The target was an antitoxin, with this sequence: MSDMQTQSIRDVRDHLSDVVERADREDSPTVITRHGKEVAAVVSMDTLRQFQEWEERELNRIIDERMAASTGEGATLEEVMAETLARPE

The starting antibody Fv, numbered sequentially along each chain, was: VH: EVQLVESGGSVVQPGRALRLSCAASGITLSDYDLYWVRQAPGKGLEWLGYISDDGDRIYYADSVKGRFTISRDNSKNTLYLQMNSLRIEDTAVYYCAKGPKRSPVIIYGMDVWGQGTTVTVSS VL: QSVLTQPRSVSGSPGQSVTISCTGTSSNPRLLRYLSWYQQHPGKAPKFMIYDAFSRASGVPDRFSGSKSGNTASLIISGLQAEDEADYYCSSSLTRIYTVFGGGTQLTVL

Modelled complex:
């Protein structure tokens, strides 16, 4: 696992080239804080791709399970997608 | 230049079968996820199904599941839609489409479409 | 019933800007994250215009742009031209497999 750095948003702005280069060349993310709160991160494109693939696998698994559990009849893809996207408030 | 060309659409009676083809040029289809989408007269776009680039995953809209079959023939660079037990509500223009080219991140959507082939189901 | 709602029609005059909205029925951020826009002229296939809510597809003029605020994505067409008269569809991809289209919006250029 690559080392992670935490920097304020002001410090990131002042050293943006270094922040981007660490992510790109060293696979070293930077966590950005605002008023001491961690709010965002700079990551490599490879890390972003891996997150997309993981998220897609999880969503496909959930949707596939819901399609199968509906007995394979009657549930439309749009109905399953709506259920998958519904969140408790 | 990348082109997708559908063929096989015709006028048929309910209960009959048709096979649609989608031939590609300018690309190797086996490198891409592929889709079938239809559009009934005066209506919107309806996703019908998907086949993965490796052919391992094939999925269908509920409206056609059990009646339609998606397949591909890599040696002919062609996608197929076998339509059985056709109904009047299957009347539409049928499009094939491909997913975008690989990039460092996943890009979603259907970036190239064929011009469509018309299927009319009537008594 | 689609999970994406579009107005049936919008209109504008040459040179003006118009906005076509696409509103999700869910507040889940994923619904609009991978949102695409397609343009369809009568008798023609859809054309890929915008992806990831903001990004123009190859060859699309920069007078077409996408935006997103809250639960609504928008296609903005500035400097409206007669050839922009077409139907416009938004589309959400939850995954490369699972995709949904909005109902479409007819743009008339007056």
């Amino acid at each position: 696992m690559s080392d992670m750095q935490t920097q304020s948003i002001r410090d990131v702005r002042d050293h943006l080239s270094d922040v981007v280069e660490r992510a790109d060349r060293e696979d070293s993310p930077t966590v950005i804080t605002r008023h001491g709160k961690e709010v965002a991160a700079v990551v490599s494109m490879d890390t972003l791709r891996q997150f997309q693939e993981w998220e897609e696998r999880e969503l496909n698994r959930i949707i596939d399970e819901r399609m199968a559990a509906s007995t394979g009849e009657g549930a439309t893809l749009e109905e399953v997608m709506a259920e998958t996207l519904a969140r408790p408030e | 230049e990348v082109q997708l060309v559908e063929s096989g659409g015709s006028v048929v009676q309910p209960g009959r079968a048709l096979r649609l083809s989608c031939a590609a040029s300018g690309i190797t289809l086996s490198d891409y996820d592929l889709y079938w989408v239809r559009q009934a007269p005066g209506k919107g776009l309806e996703w019908l199904g998907y086949i993965s680039d490796d052919g391992d995953r094939i999925y269908y809209a509920d409206s056609v599941k059990g009646r339609f079959t998606i397949s591909r023939d890599n040696s002919k660079n062609t996608l197929y839609l076998q339509m059985n037990s056709l109904r009047i509500e299957d009347t539409a223009v049928y499009y094939c489409a491909k997913g975008p080219k690989r990039s460092p991140v996943i890009i979603y959507g259907m970036d190239v479409w064929g011009q469509g082939t018309t299927v009319t189901v009537s008594s | 019933q689609s999970v994406l709602t579009q107005p049936r029609s919008v209109s504008g005059s040459p040179g003006q800007s118009v906005t076509i909205s696409c509103t999700g029925t869910s507040s889940n951020p994923r619904l609009l994250r991978y949102l695409s826009w397609y343009q369809q002229h009568p008798g023609k296939a859809p054309k890929f215009m915008i992806y990831d809510a903001f990004s123009r597809a190859s060859g699309v003029p920069d007078r077409f742009s996408g935006s997103k605020s809250g639960n609504t994505a928008s296609l903005i067409i500035s400097g409206l031209q007669a050839e922009d008269e077409a139907d416009y569809y938004c589309s959400s991809s939850l995954t490369r497999i699972y995709t949904v289209f909005g109902g479409g919006t007819q743009l008339t250029v007056l």

Every structure and binding outcome here came from computation, not from measurement.

## Step 1

With heavy I106K/light T95D, predicted affinity was far lower, and the starting design remained the current lead. Heavy I106, in CDR-H3, had rested against target R49, Q52 and E53, with a backbone hydrogen bond to Q52. Light T95, in CDR-L3, had touched target E56 and L59 and hydrogen-bonded to N60. The variant yielded no reliable bound structure. Lysine near target R49 or aspartate near target E56 could have caused repulsion.

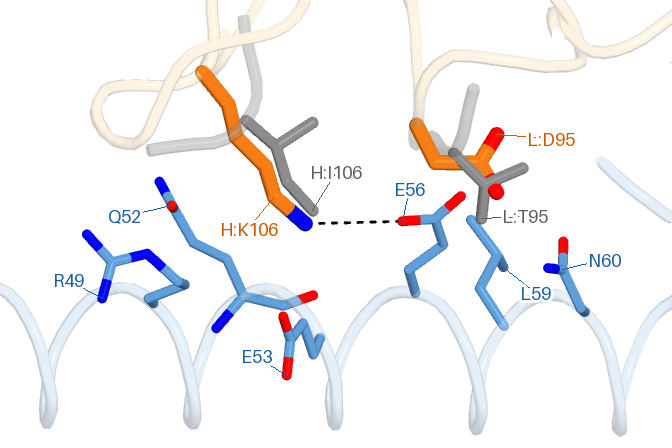
Heavy I106K/light T95D, with old side chains gray, new ones orange, and target R49, Q52, E53, E56, L59 and N60 blue. Dashes in these pictures mark polar contacts in a single prediction; the discussion ignores those that don't recur across predictions.

## Step 2

Heavy R57Y/light R96K left predicted affinity about the same and was not kept. In CDR-H2, tyrosine gave up heavy R57's salt bridge to target D64 and found no stable partner. In CDR-L3, lysine retained light R96's packing and backbone hydrogen bond with target E56, losing both the salt bridge and an unfavorable proximity to target R49. Neither salt bridge seemed essential.

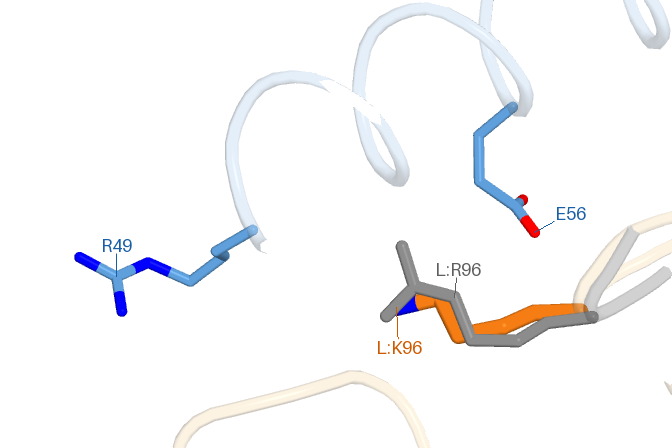
Light R96K with target R49 and E56.

## Step 3

The predicted effect of heavy S103G/light T95I/light R96K was neutral, so the current lead stood. Heavy 103, in CDR-H3, still hydrogen-bonded to target R49 through its backbone, which needs no side chain. Light I95 lacked threonine's hydroxyl for target N60 and touched only L59, while light K96 kept only its packing against target E56. Small gains elsewhere may have offset these losses.

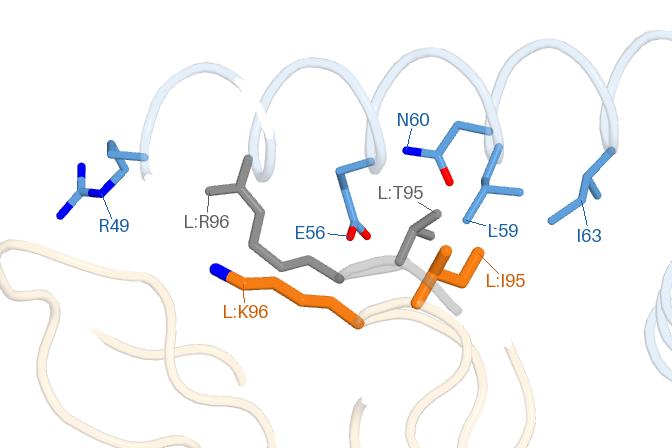
Light T95I/R96K with target R49, E56, L59, N60 and I63.

## Step 4

Under heavy Y59W/light L31I/light Y98D, the modelled interface deteriorated sharply, and the edits were dropped. Heavy Y59 (CDR-H2) had hydrogen-bonded to target D64, and light L31 (CDR-L1) had leaned on target L85. Light Y98 (CDR-L3) had covered target N60, I63 and L77 and also bonded to D64. No dependable complex emerged. Placing aspartate against hydrophobic residues and near another acid was a plausible cause, though tryptophan's bulk could also have mattered.

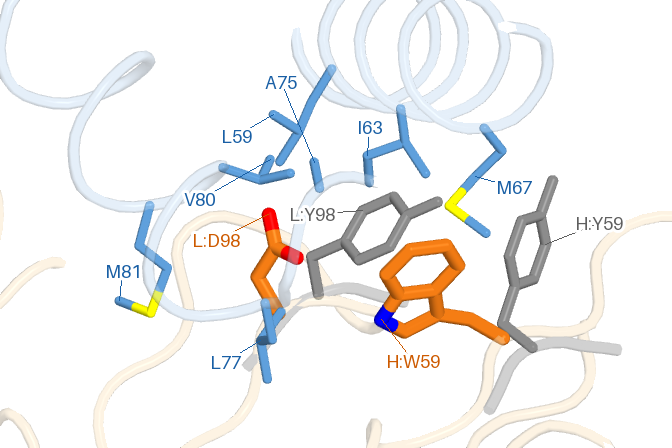
Light Y98D/heavy Y59W with target L59, I63, M67, A75, L77, V80 and M81.

## Step 5

Heavy V105L/light Y98M gave higher predicted affinity and became the current lead. The longer leucine in CDR-H3 kept valine's contacts with M45 and L48 on a target helix and reached R49 as well. Light M98 gave up target N60 and D64 but nestled among I63, L77, V80 and M81, a nonpolar patch suited to a flexible, greasy chain. Better hydrophobic packing probably outweighed the lost hydrogen bonds, although neither edit was tested alone.

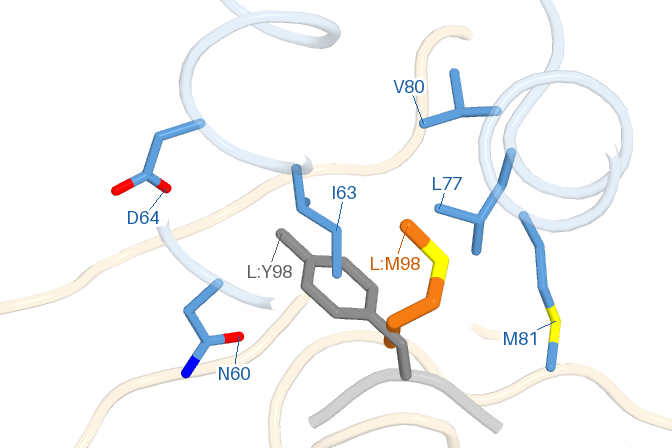
Light Y98M with target N60, I63, D64, L77, V80 and M81.

## Step 6

Light N28Y/R30Y/Y34W, all in CDR-L1, was expected to hurt and was set aside. Light N28 had hydrogen-bonded to the backbone of target L85, whereas tyrosine only rested on A82. Light Y30 stayed against target L85 but could not replace arginine's salt bridge to E55. Light W34 touched target E55 in place of tyrosine's hydrogen bond to Q52. The larger rings apparently did not repay the polar bonds they displaced.

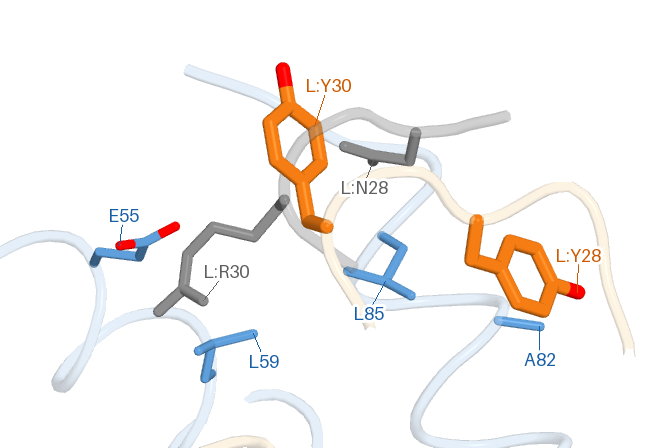
Light R30Y/N28Y with target E55, L59, A82 and L85.

## Step 7

The modelled interface held level with heavy R102G/I106T, and the current lead stayed. Glycine removed a CDR-H3 salt bridge to target E53. Heavy T106 lost isoleucine's packing against target Q52 but preserved the backbone hydrogen bond. The salt bridge looked dispensable, and threonine, branched like isoleucine, may have maintained the loop's shape.

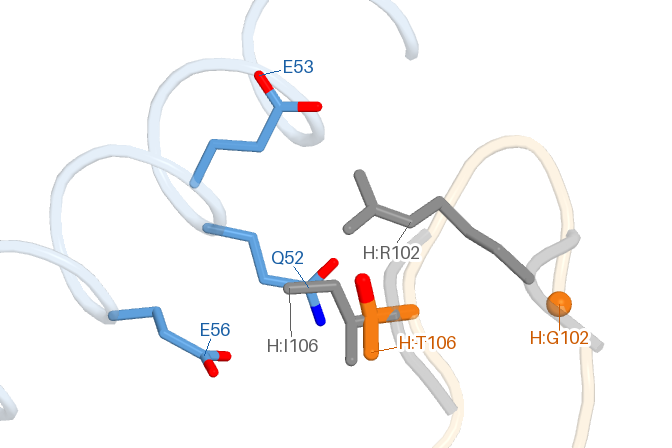
Heavy I106T/R102G with target Q52, E53 and E56.

## Step 8

With heavy Y59F/light T95I/light M98Y, the modelled interface improved, making this the current lead. Without its hydroxyl, heavy F59 exchanged the hydrogen bond to target D64 for hydrophobic contact with I63, M67 and L77. Light I95 lost the bond to target N60 but stayed against E56 and L59, and heavy R57 now bonded to N60 instead. The restored light Y98 lay on target L77, E78 and M81.

Light T95I had been part of a neutral combination in step 3. The new phenylalanine packing was therefore an attractive explanation, but an unproven one.

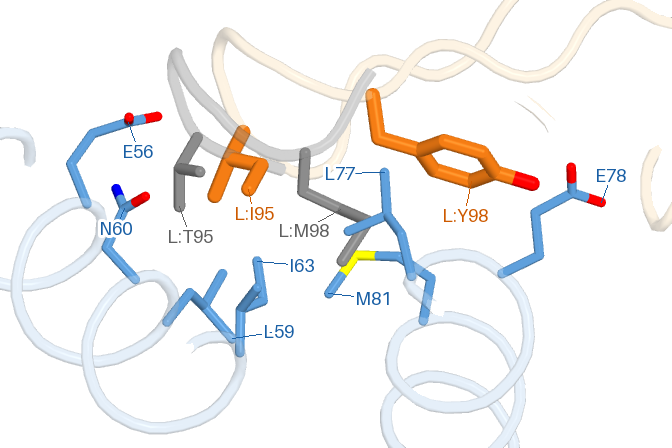
Light T95I/M98Y with target E56, L59, N60, I63, L77, E78 and M81.

## Step 9

Heavy I106N/Y108H had a strongly negative predicted effect and was discarded. Heavy N106 still touched target Q52 but lost the backbone hydrogen bond. Heavy Y108, also in CDR-H3, had hydrogen-bonded to target E56, which the shorter histidine only grazed. Heavy L105 also lost target M45, L48 and R49, suggesting that the edits had unseated the loop.

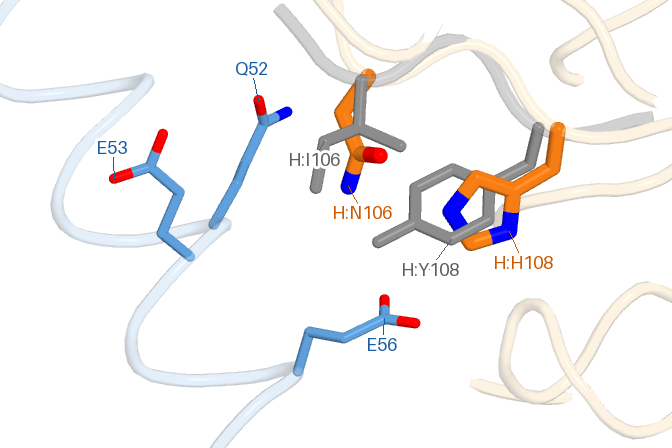
Heavy I106N/Y108H with target Q52, E53 and E56.

## Step 10

Predicted affinity was much lower for heavy I106F/heavy Y108R/light S27R, leaving the current lead in place. Heavy F106 kept the backbone bond to target Q52 and added M45, while heavy R108 turned the hydrogen bond with target E56 into a salt bridge. Light 27, in CDR-L1, went from no lasting contact to brushing target P88. Heavy F59 lost target I63 and heavy L105 lost target Q52, but the contacts did not explain so large a drop.

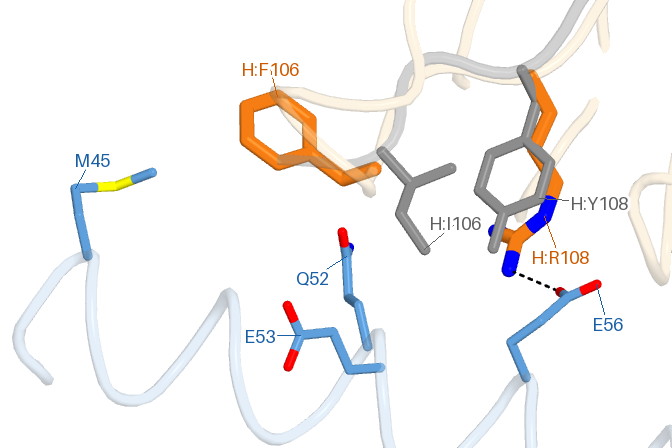
Heavy I106F/Y108R with target M45, Q52, E53 and E56.

## Step 11

Heavy F59Y/heavy L105F/light Y98T was expected to hurt severely and was not adopted. The complex could not be modelled with confidence. Heavy F59 and light Y98 had shared the hydrophobic patch around target L77, and heavy L105 had fitted against target M45, L48, R49 and Q52. Tyrosine at heavy 59 had been accommodated earlier, so an oversized heavy F105 or an undersized light T98 seemed the likelier cause.

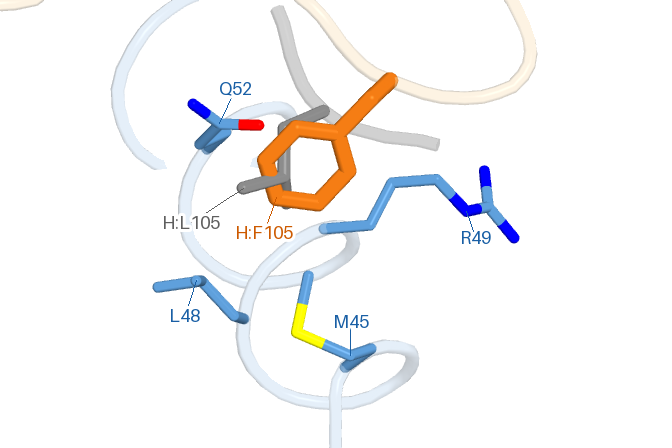
Heavy L105F with target M45, L48, R49 and Q52.

## Step 12

Heavy R102G/L105V made little difference to predicted affinity and was not carried forward. Heavy 102 only skimmed the target, at E53 before and R49 after. Heavy V105 retained target M45 and L48 but lost R49 and Q52, while heavy P104 and I106 picked up R49. Either aliphatic residue seemed adequate at heavy 105, which cautioned against crediting leucine alone for step 5.

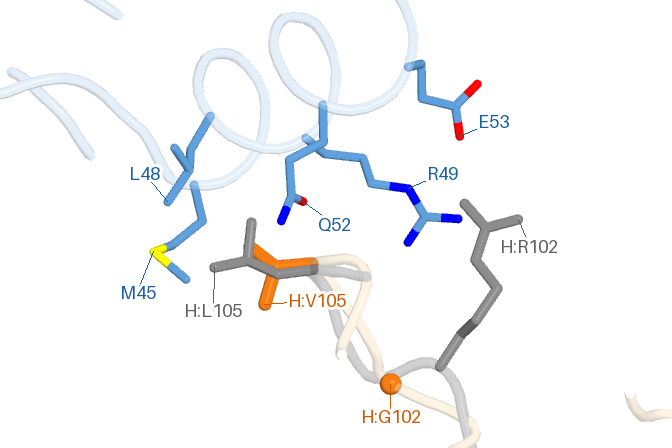
Heavy L105V/R102G with target M45, L48, R49, Q52 and E53.

## Step 13

For heavy R102W/light S26D, the predicted effect was negative, and the current lead was retained. Tryptophan, like arginine, made only glancing contact. Light S26, in CDR-L1, had nestled against target L85 and hydrogen-bonded to its backbone, but aspartate held no contact. Light framework residue V3 lost target L85 too. Aspartate cannot donate a hydrogen bond as serine does, which may have loosened this edge.

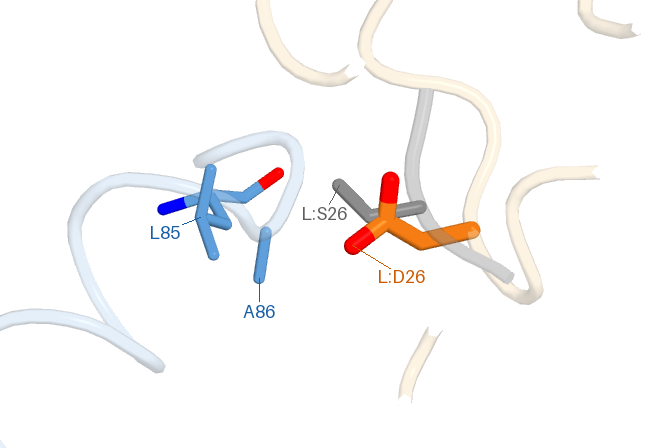
Light S26D with target L85 and A86.

## Step 14

The modelled interface deteriorated greatly with heavy Y108S/light L94I, and neither edit was kept. Serine lost heavy Y108's hydrogen bond to target E56, presumably being too short, and a new salt bridge from heavy R102 to that residue did not compensate. Light I94, in CDR-L3, touched target M81 and L85 just as leucine had. That pointed toward the missing tyrosine, although isoleucine's different shape could have contributed.

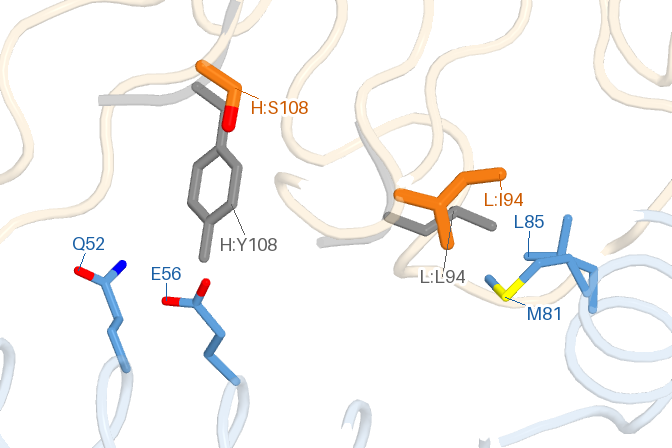
Light L94I/heavy Y108S with target Q52, E56, M81 and L85.

## Step 15

Light R96K/Y98F was expected neither to help nor to hurt, so the current lead remained. Lysine preserved the packing and backbone hydrogen bond with target E56, and phenylalanine covered target L77, E78 and M81 as tyrosine had. In this setting, the ring at light 98 appeared to matter more than its hydroxyl.

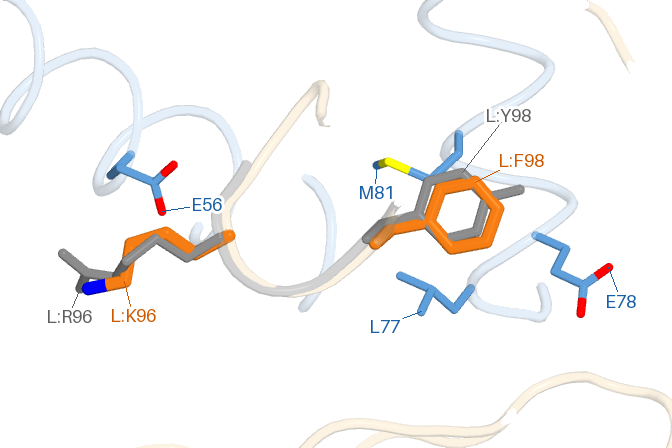
Light Y98F/R96K with target E56, L77, E78 and M81.

## Step 16

Heavy L105Q/heavy I106N/light R96L produced far lower predicted affinity and was rejected. No trustworthy binding arrangement was found. Heavy L105 and I106 had held the target helix from M45 to Q52, and light R96 had lain against target E56. Two polar amides probably suited that helix face poorly, and leucine removed a positive charge beside an acid, but these effects could not be separated.

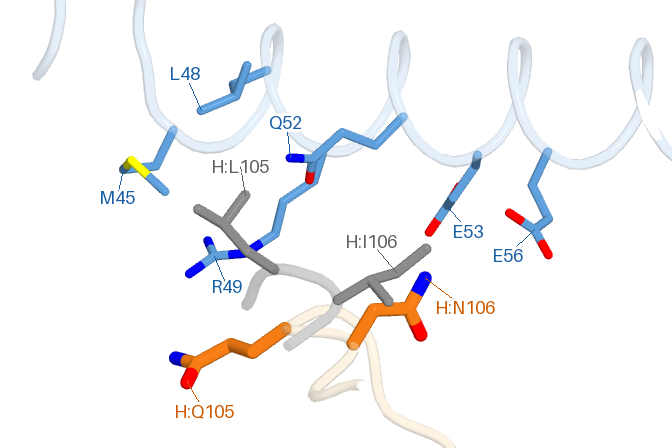
Heavy L105Q/I106N with target M45, L48, R49, Q52, E53 and E56.

## What the predictions favored

The best design came from step 8 and differed from the start by heavy Y59F/heavy V105L/light T95I. Its predicted affinity was far higher than the starting design's, and its interface was modelled with moderate confidence.

Its sequence was: VH: EVQLVESGGSVVQPGRALRLSCAASGITLSDYDLYWVRQAPGKGLEWLGYISDDGDRIFYADSVKGRFTISRDNSKNTLYLQMNSLRIEDTAVYYCAKGPKRSPLIIYGMDVWGQGTTVTVSS VL: QSVLTQPRSVSGSPGQSVTISCTGTSSNPRLLRYLSWYQQHPGKAPKFMIYDAFSRASGVPDRFSGSKSGNTASLIISGLQAEDEADYYCSSSLIRIYTVFGGGTQLTVL

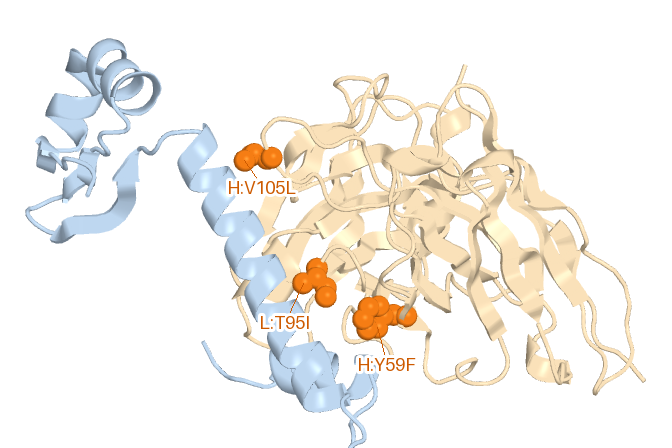
The final complex, with the target pale blue, the binder pale orange and side chains that differ from the start as orange spheres.

The predictions favored well-fitted hydrophobic side chains along the target's helices: phenylalanine at heavy 59 against target I63, M67 and L77, and leucine or valine at heavy 105 against target M45 and L48. Light 98 took tyrosine, phenylalanine or methionine near target L77 and M81. Light 95 took isoleucine beside target L59, while light L31 and L94 covered target L85.

They also favored keeping particular polar contacts: heavy Y108 with target E56, light R30 with target E55, and light S26 and N28 with the target backbone around L85. Heavy 106 was best left as a branched isoleucine or threonine, its backbone bonded to target Q52. Heavy 102 tolerated glycine, and light 96 tolerated lysine.

Because edits came in groups, the warnings applied to combinations. The predictions disfavored those that put aspartate at light 26, 95 or 98, shrank light 98 to threonine, crowded CDR-L1 with large rings, placed phenylalanine or an amide at heavy 105 or 106, or replaced heavy Y108, even with a residue that made a salt bridge.